User: The target is the DUF4325 domain-containing protein from Anaerostipes hadrus, and the binder is a nanobody, with residues numbered straight along each chain.
Target sequence: MMIQLKSFTKDAASRTKGLQLKTKLEHAIKEERNISVDFDGIDKFASPFFNNSFSALGIQYGFGTIEKIELLNISDNGKLVFDSSIENAKFLTMVKKSPLPL
Starting nanobody: QVQLVESGGGLVQAGGSLRLSCAASGFTVSKKNMHWYRQAPGKEREWVAAILKAGGIIHYADSVKGRFTISRDNAKNTVYLQMNSLKPEDTAVYYCNVLDLKGLSITQNYWGQGTQVTVSS

Predicted complex (target, then binder):
């Protein structure tokens, strides 16, 4: 299943558009499909978008599931914002649940 | 082979400052989540600060917020902990740690030998 971001948003920068993507991704995750997200035509990136889509689903369904999603045509900056959102969500999840084993 | 070497510890009076260094080898510090921990005698090892691999997001334990600053120098492959307004309760062995995850499963977890920080009243 491929989701083209440009079909419903001009950017990957807002919470609202992040929540719209979350809904689309959640459906595909529940169906256990191979998922790709196409960032072609998307030039603006900010953490609220990724926090309220991929990272929120990582918290809900596990980050292993999110790490299987292919990101197509994403710029270097977009990938950095995505990776930052994911790593921050993983850290906060780990800190909330328990200290790291020694 | 991954190696972490802490330095910069010592004896300091309350209100003083120290800068700890963690020189890393066998990996690139900007590509890993890097942490500082501390362990006081008879206590469990406690998390102090983190600097994350992507975007450089930084987190602090509540007990050190506003007093400690974590940073990294990618050219020197080194992570720092600037400790200001030191208190006797900051007395501990300070450890540098590299952590890597796949999902939430630990794939890499290495510790340095530690550096002693002693804060006298």
């Amino acid at each position: 299943m491929m989701i083209q971001l440009k079909s419903f948003t001009k950017d990957a920068a807002s919470r609202t558009k992040g929540l719209q993507l979350k809904t689309k991704l959640e459906h595909a995750i529940k169906e256990e499909r191979n998922i790709s997200v196409d960032f072609d035509g998307i030039d603006k990136f900010a953490s609220p978008f990724f926090n309220n889509s991929f990272s929120a689903l990582g918290i809900q369904y596990g980050f292993g599931t999110i790490e299987k999603i292919e990101l197509l045509n994403i710029s270097d900056n977009g990938k950095l914002v995505f990776d930052s959102s994911i790593e921050n969500a993983k850290f906060l999840t780990m800190v909330k649940k328990s200290p790291l084993p020694l | 082979q991954v190696q972490l070497v802490e330095s910069g510890g010592g004896l300091v009076q309350a209100g003083g400052s120290l800068r700890l260094s963690c020189a890393a080898s066998g990996f690139t510090v900007s590509k890993k989540n890097m942490h500082w921990y501390r362990q006081a005698p008879g206590k469990e090892r406690e998390w102090v600060a983190a600097i994350l691999k992507a975007g450089g997001i930084i987190h602090y334990a509540d007990s050190v917020k506003g007093r400690f600053t974590i940073s990294r120098d990618n050219a020197k492959n080194t992570v720092y902990l600037q400790m200001n307004s030191l208190k006797p309760e900051d007395t501990a062995v300070y450890y540098c740690n590299v952590l890597d995850l796949k999902g939430l499963s630990i794939t890499q977890n290495y510790w340095g030998q530690g550096t002693q920080v002693t804060v006298s009243s």
Every structure and outcome discussed here is computed, not measured, so a real experiment could disagree. The first candidate puts two swaps into the starting design: A54Q in CDR2 and I106F in CDR3. What did the old residues touch, and what happens?

Advisor: The model finds no dependable placement for the starting design, so the contacts of A54 and I106 are unknown. With Q54 and F106 the candidate is predicted to bind worse, and the starting design stays the running best. The new pose is no more trustworthy, so the contacts can't explain the loss.

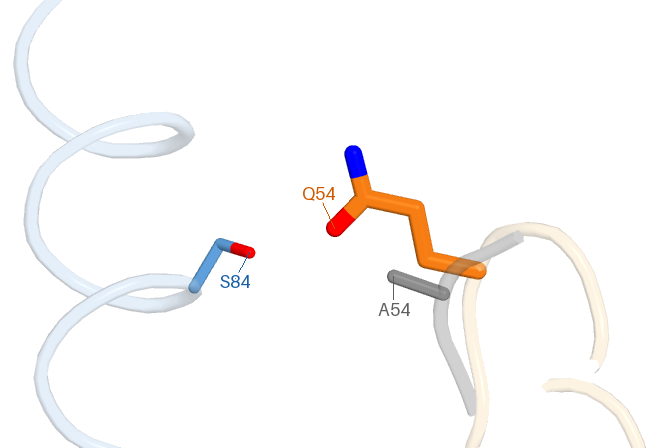
Close-up of A54Q near target residue S84, with the old side chain in gray, the new one in orange and the target in blue. Here and below, any dashes link polar atoms that lie close in one sampled model; the description keeps to bonds found in a majority of the models.

User: Next, L101I and G103Q, both in CDR3, again on the starting design.

Advisor: L101 and G103 have no reliable contacts to report either. The pair is a poorer predicted binder, so the start remains the running best. I101 keeps a nonpolar side chain while Q103 adds a polar one where there was none, but without a dependable pose neither can be blamed.

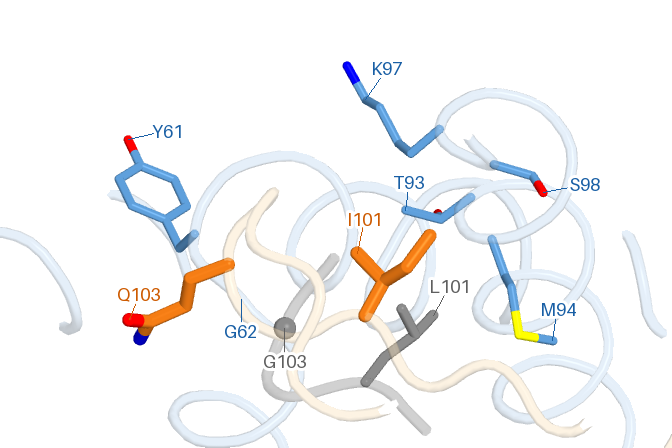
Close-up of L101I and G103Q, with target residues Y61, G62, T93, M94, K97 and S98.

User: What about A50F with G55L, two CDR2 swaps on the same starting design?

Advisor: What A50 and G55 touched is equally uncertain. This time there is a large predicted gain, and the candidate becomes the running best. A usable pose appears: F50 packs against the target's F91, L92 and V95, while L55 rests on L80 and S84. The likely reason is added nonpolar surface facing a largely nonpolar patch, though the two swaps can't be separated.

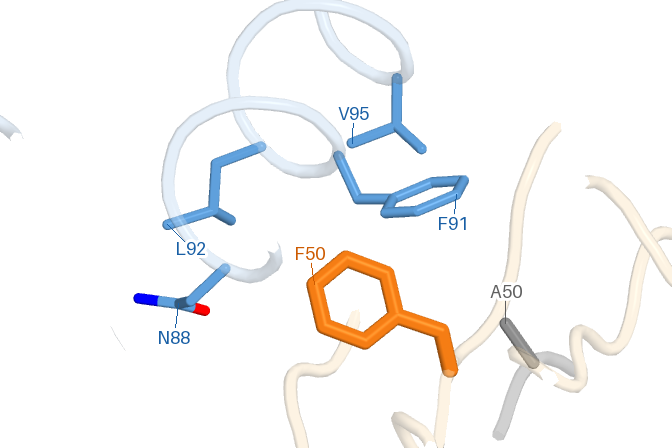
Close-up of A50F, with target residues N88, F91, L92 and V95.

User: Now L55T and L99G on that running best. What is at stake?

Advisor: L55 covers the target's L80 and S84, and L99, in CDR3, packs on F91 and M94. Swapping both is predicted to be badly damaging, so the running best is unchanged. The confident pose disappears. T55 is smaller and more polar, and G99 has no side chain at all, so the pair probably gives up too much nonpolar contact.

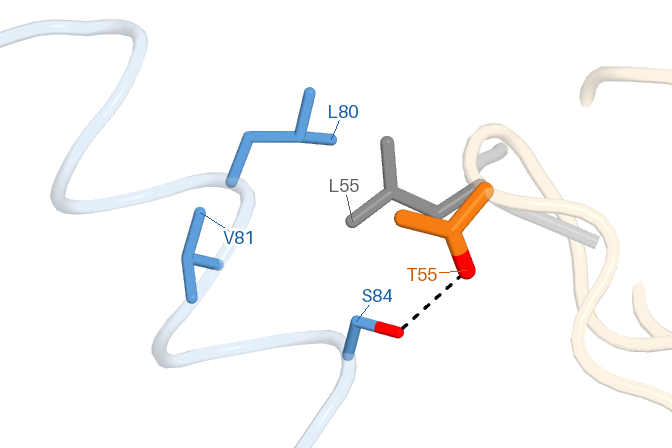
Close-up of L55T, with target residues L80, V81 and S84.

User: The next candidate has N33E in CDR1 and N109S in CDR3.

Advisor: N33 hydrogen-bonds to the target's E87 and packs on F91. The side chain of N109 hydrogen-bonds to the backbone of L102. With both swapped, the candidate is predicted to bind far worse and is dropped. No reliable contacts remain. E33 would bring a negative charge towards E87, also negative, and that repulsion may contribute.

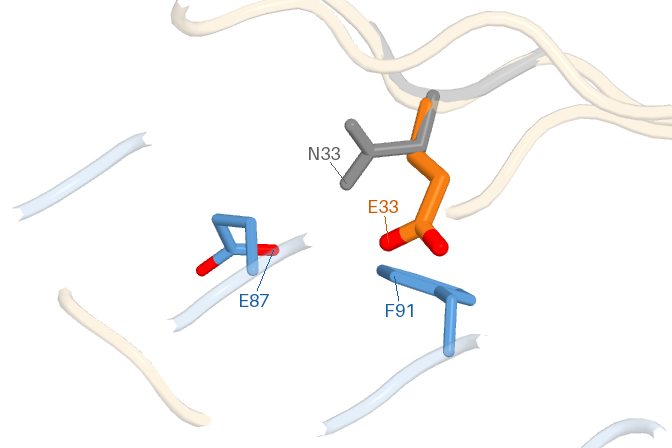
Close-up of N33E, with target residues E87 and F91.

User: And L52F with H59L, both in CDR2?

Advisor: L52 packs on the target's E87, N88 and F91. H59 hydrogen-bonds to N88 and also lies against L92. The modelled interaction gets much weaker, and the running best stands. Neither new residue has a trustworthy contact. Leucine's side chain cannot hydrogen-bond, so losing the link to N88 is one plausible cost, with the bulkier F52 perhaps another.

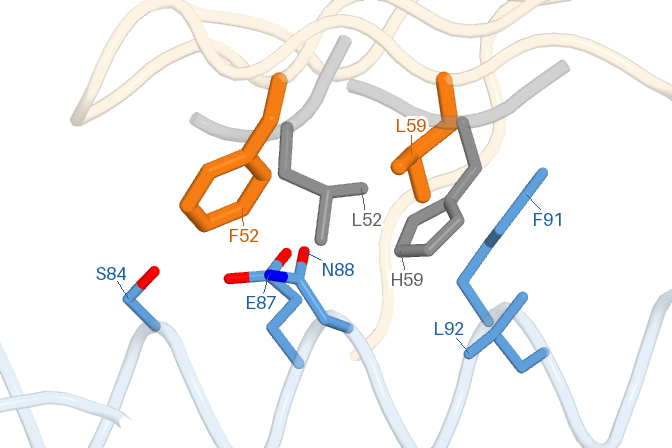
Close-up of L52F and H59L, with target residues S84, E87, N88, F91 and L92.

User: Then F50W and I57F, which make two CDR2 side chains larger.

Advisor: F50 sits on the target's F91, L92 and V95, and I57 on S84 and N88. The outcome is a large predicted loss, so F50 and I57 stay. The model no longer settles on a pose. Both replacements are nonpolar, so polarity is not the issue; the extra bulk may simply not fit.

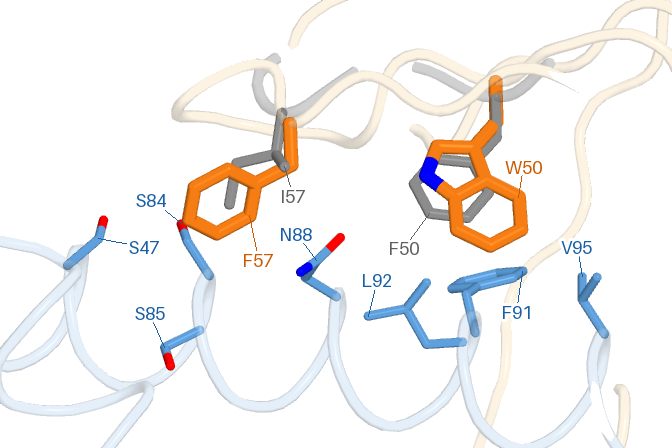
Close-up of F50W and I57F, with target residues S47, S84, S85, N88, F91, L92 and V95.

User: What if position 50 becomes more polar, with F50H, alongside G103N in CDR3?

Advisor: F50 has the same three partners, F91, L92 and V95, while G103 makes only slight contact with the target's E67 and K90. The candidate is a much poorer predicted binder and is not kept. Its contacts can't be read with confidence. Histidine is more polar than phenylalanine, which suits those nonpolar partners less well, but N103 could share the blame.

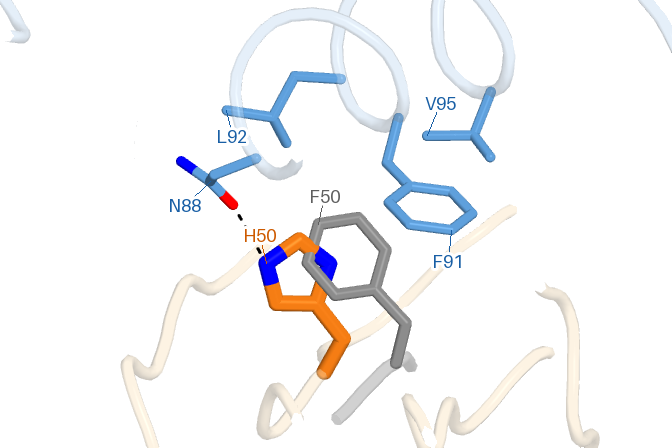
Close-up of F50H, with target residues N88, F91, L92 and V95.

User: L52F comes back here, now paired with L104G in CDR3.

Advisor: L52 touches the target's E87, N88 and F91, and L104 packs on K90 and T93. The pair is predicted to be damaging, and the running best holds. Here the pose survives. F52 keeps all three partners and adds S84, but G104 has no steady contact. Elsewhere, K53 gains a salt bridge with E87 and W47 reaches K96, while N33 loses its hydrogen bond to E87, L55 loses L80, and the binder's D100 comes close to the like-charged E87. The lost contacts and that repulsion may outweigh the gains.

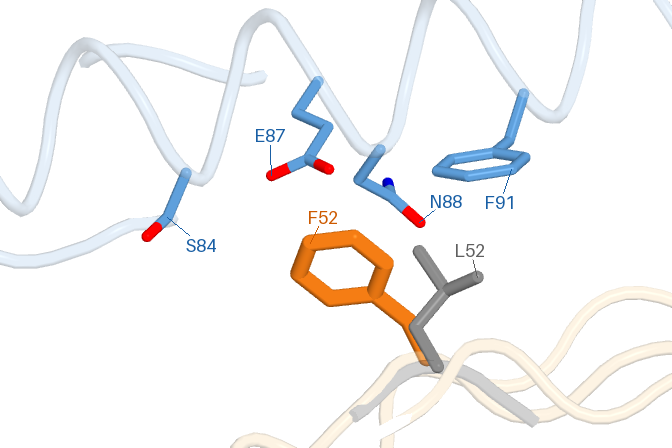
Close-up of L52F, with target residues S84, E87, N88 and F91.

User: A gentler-looking candidate is L55I with I57S.

Advisor: L55 lies on the target's L80 and S84, and I57 on S84 and N88. Even so, it is predicted to bind worse, so both old residues stay. I55 keeps the same two partners. S57 hydrogen-bonds to S84 but no longer packs on N88. The new hydrogen bond may not repay the nonpolar surface lost at 57, though I55 is not cleared either.

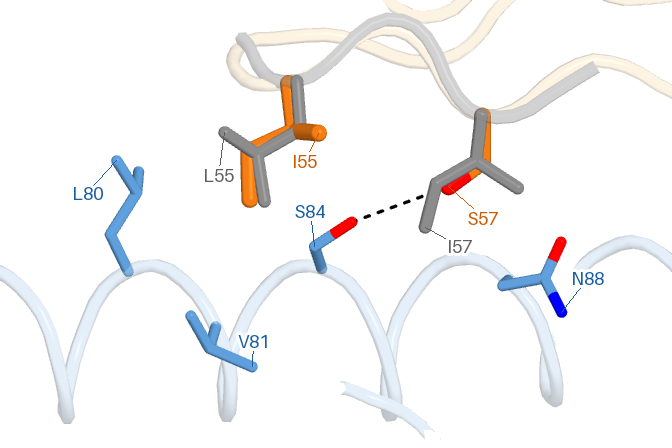
Close-up of L55I and I57S, with target residues L80, V81, S84 and N88.

User: How about L55D and L101S?

Advisor: L55 still covers L80 and S84, and L101 packs on the target's K90, F91 and M94. The modelled interaction becomes far weaker, and the candidate is set aside. No dependable pose is left. Both swaps replace a nonpolar side chain with a polar or charged one, a poor match for L80, F91 and M94.

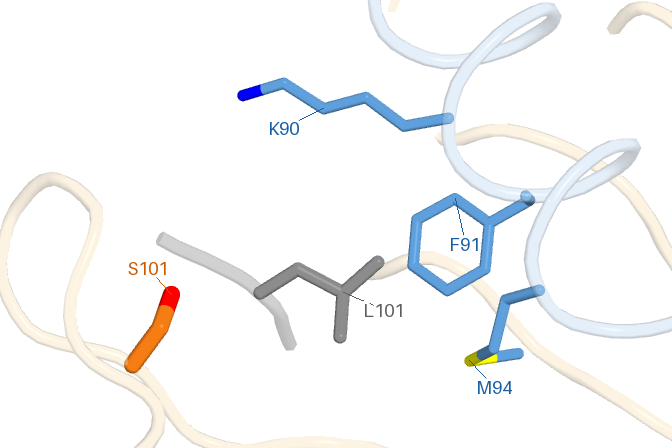
Close-up of L101S, with target residues K90, F91 and M94.

User: Position 50 again, this time F50M, with G103D.

Advisor: F50 packs on F91, L92 and V95, and G103 only grazes E67 and K90. Together the swaps bring a large predicted loss, leaving the running best as it was. The pose becomes unreliable. Methionine is nonpolar too, and D103 would lie near both a negative and a positive target residue, so the contacts don't explain this result.

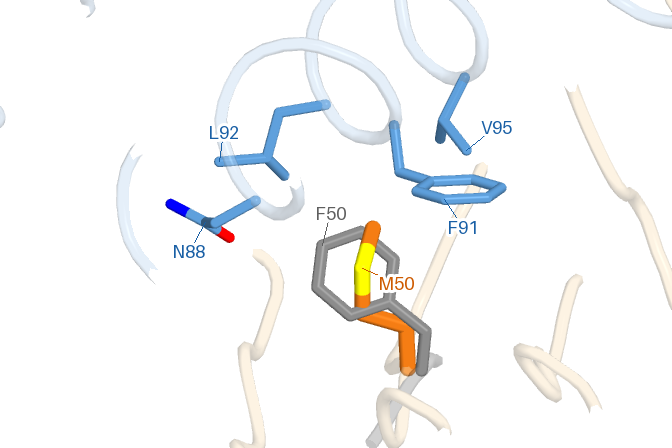
Close-up of F50M, with target residues N88, F91, L92 and V95.

User: Now two small nonpolar changes, L52V and L99I.

Advisor: L52 touches the target's E87, N88 and F91; L99 touches F91 and M94. Small as they look, the swaps are predicted to be highly damaging, and both leucines remain. Neither new side chain has a contact that can be trusted. V52 is shorter than leucine and may cover less of F91, but L99I could matter as much.

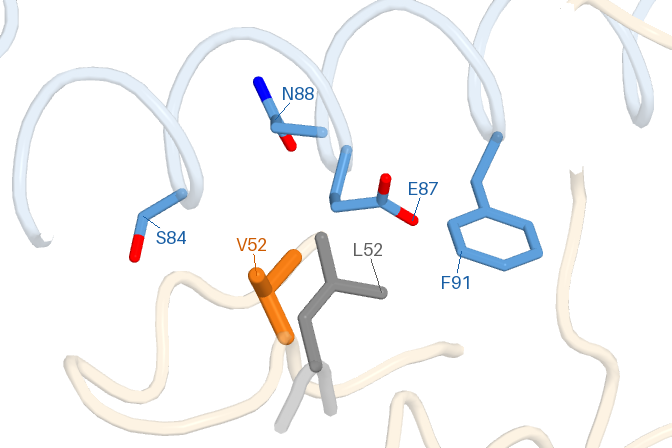
Close-up of L52V, with target residues S84, E87, N88 and F91.

User: N33R would put a positive charge near E87. It comes with L101V.

Advisor: N33 hydrogen-bonds to E87 and packs on F91, while L101 covers K90, F91 and M94. The candidate is predicted to bind far worse, so the running best carries on. The model offers no firm pose. Opposite charges should attract, so charge alone doesn't account for this; arginine's greater size or the smaller V101 may.

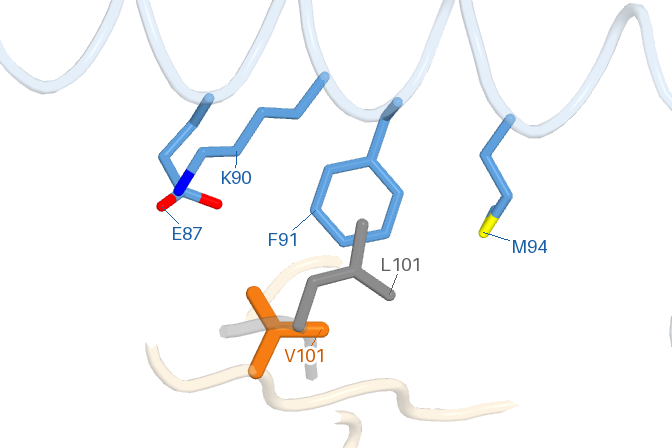
Close-up of L101V, with target residues E87, K90, F91 and M94.

User: The next candidate returns position 50 to its original residue, F50A, and adds S105T in CDR3.

Advisor: F50 packs on F91, L92 and V95, whereas S105 has no steady contact with the target. The result is a much better predicted binder, and it becomes the running best. A50 touches only F91, and T105 still has no steady contact. The whole pose shifts: Y37 reaches L102, W47 trades V95 for F91, and K53 forms a salt bridge with E87. N33 stops packing on F91 and L52 leaves E87. A smaller side chain at 50 may let the binder settle differently, but the part played by S105T is unclear.

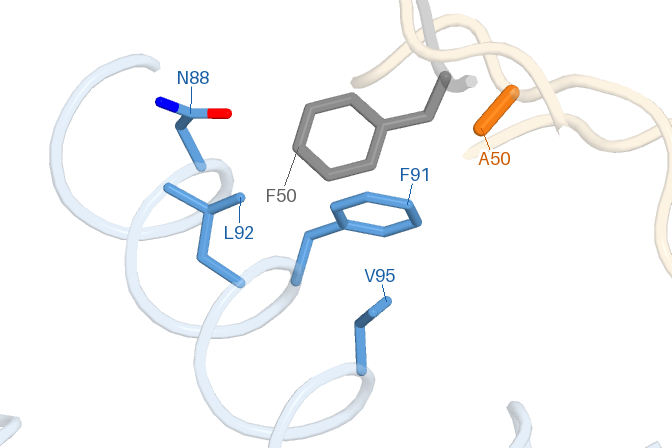
Close-up of F50A, with target residues N88, F91, L92 and V95.

User: On this new running best, what do K53S and L101D do?

Advisor: K53 packs on the target's E87 and forms a salt bridge with it; L101 packs on K90 and M94. Swapping both is predicted to be severely damaging, so neither is carried forward. The confident contacts vanish. S53 has no charge to pair with E87, a likely part of the loss, and D101 gives up nonpolar surface.

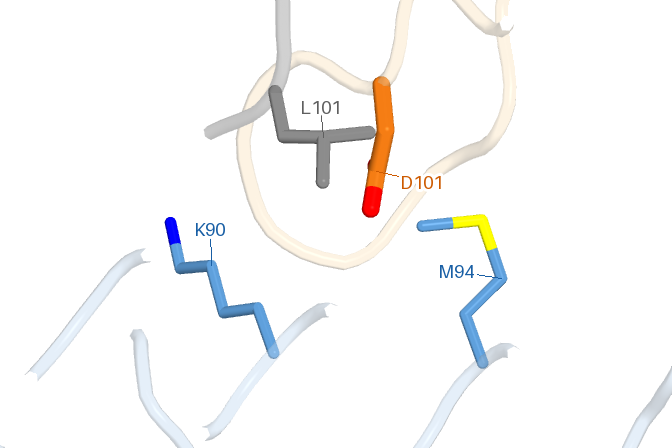
Close-up of L101D, with target residues K90 and M94.

User: And A54D with G103Q?

Advisor: A54 nestles against the target's L80, D83 and S84, and the backbone of G103 hydrogen-bonds to E67 and K90. The pair is a far poorer predicted binder, and the running best stays. No reliable pose remains. D54 would set a negative charge beside D83, so repulsion is a reasonable suspect, though Q103 may also disturb its loop.

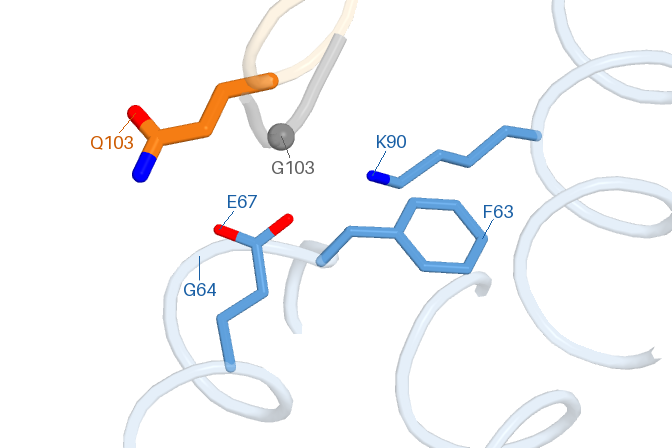
Close-up of G103Q, with target residues F63, G64, E67 and K90.

User: Which design comes out on top overall?

Advisor: The one made by F50A and S105T. Compared with the start, it carries just G55L and S105T, since position 50 is alanine again. It is predicted to bind far better than the start, with moderate confidence in its interface.
Final nanobody: QVQLVESGGGLVQAGGSLRLSCAASGFTVSKKNMHWYRQAPGKEREWVAAILKALGIIHYADSVKGRFTISRDNAKNTVYLQMNSLKPEDTAVYYCNVLDLKGLTITQNYWGQGTQVTVSS

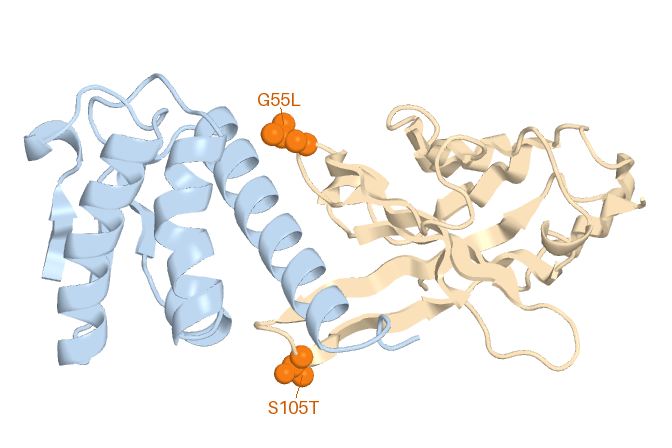
The whole final complex, with the target in pale blue, the binder in pale orange and the side chains that differ from the start as orange spheres.

User: So what does this target want from a binder?

Advisor: The predictions favor a mostly nonpolar surface centred on the target's F91, with a few well-placed polar contacts around it. Every candidate changed two positions, so each lesson below is a leaning.

In CDR2, leucine is favored at 55, against L80, V81 and S84; threonine and aspartate came with large losses, and isoleucine with a smaller one. Leucine also looks best at 52, on N88 and F91, since neither phenylalanine nor valine appeared in a winning pair. Position 57 seems to want isoleucine, not something larger or more polar. Small residues suit 50 and 54: alanine at 50 is in the best design, although phenylalanine there was part of an earlier gain, and both glutamine and aspartate at 54 came with losses.

In CDR3, leucine is favored at 101, on K90 and M94, and at 104, on F63, K90 and M94. Glycine suits 103, where its backbone hydrogen-bonds to E67 and K90; asparagine, aspartate and glutamine all sat in losing pairs.

The polar contacts are more specific. K53 pairs its positive charge with E87, N33 hydrogen-bonds to E87, and H59 hydrogen-bonds to N88. At 33, a charge of either sign came with a large predicted loss.

What to avoid, then, is polar or charged residues in place of the leucines at 55 and 101, added negative charge near E87 or D83, and extra bulk at 50 or 54.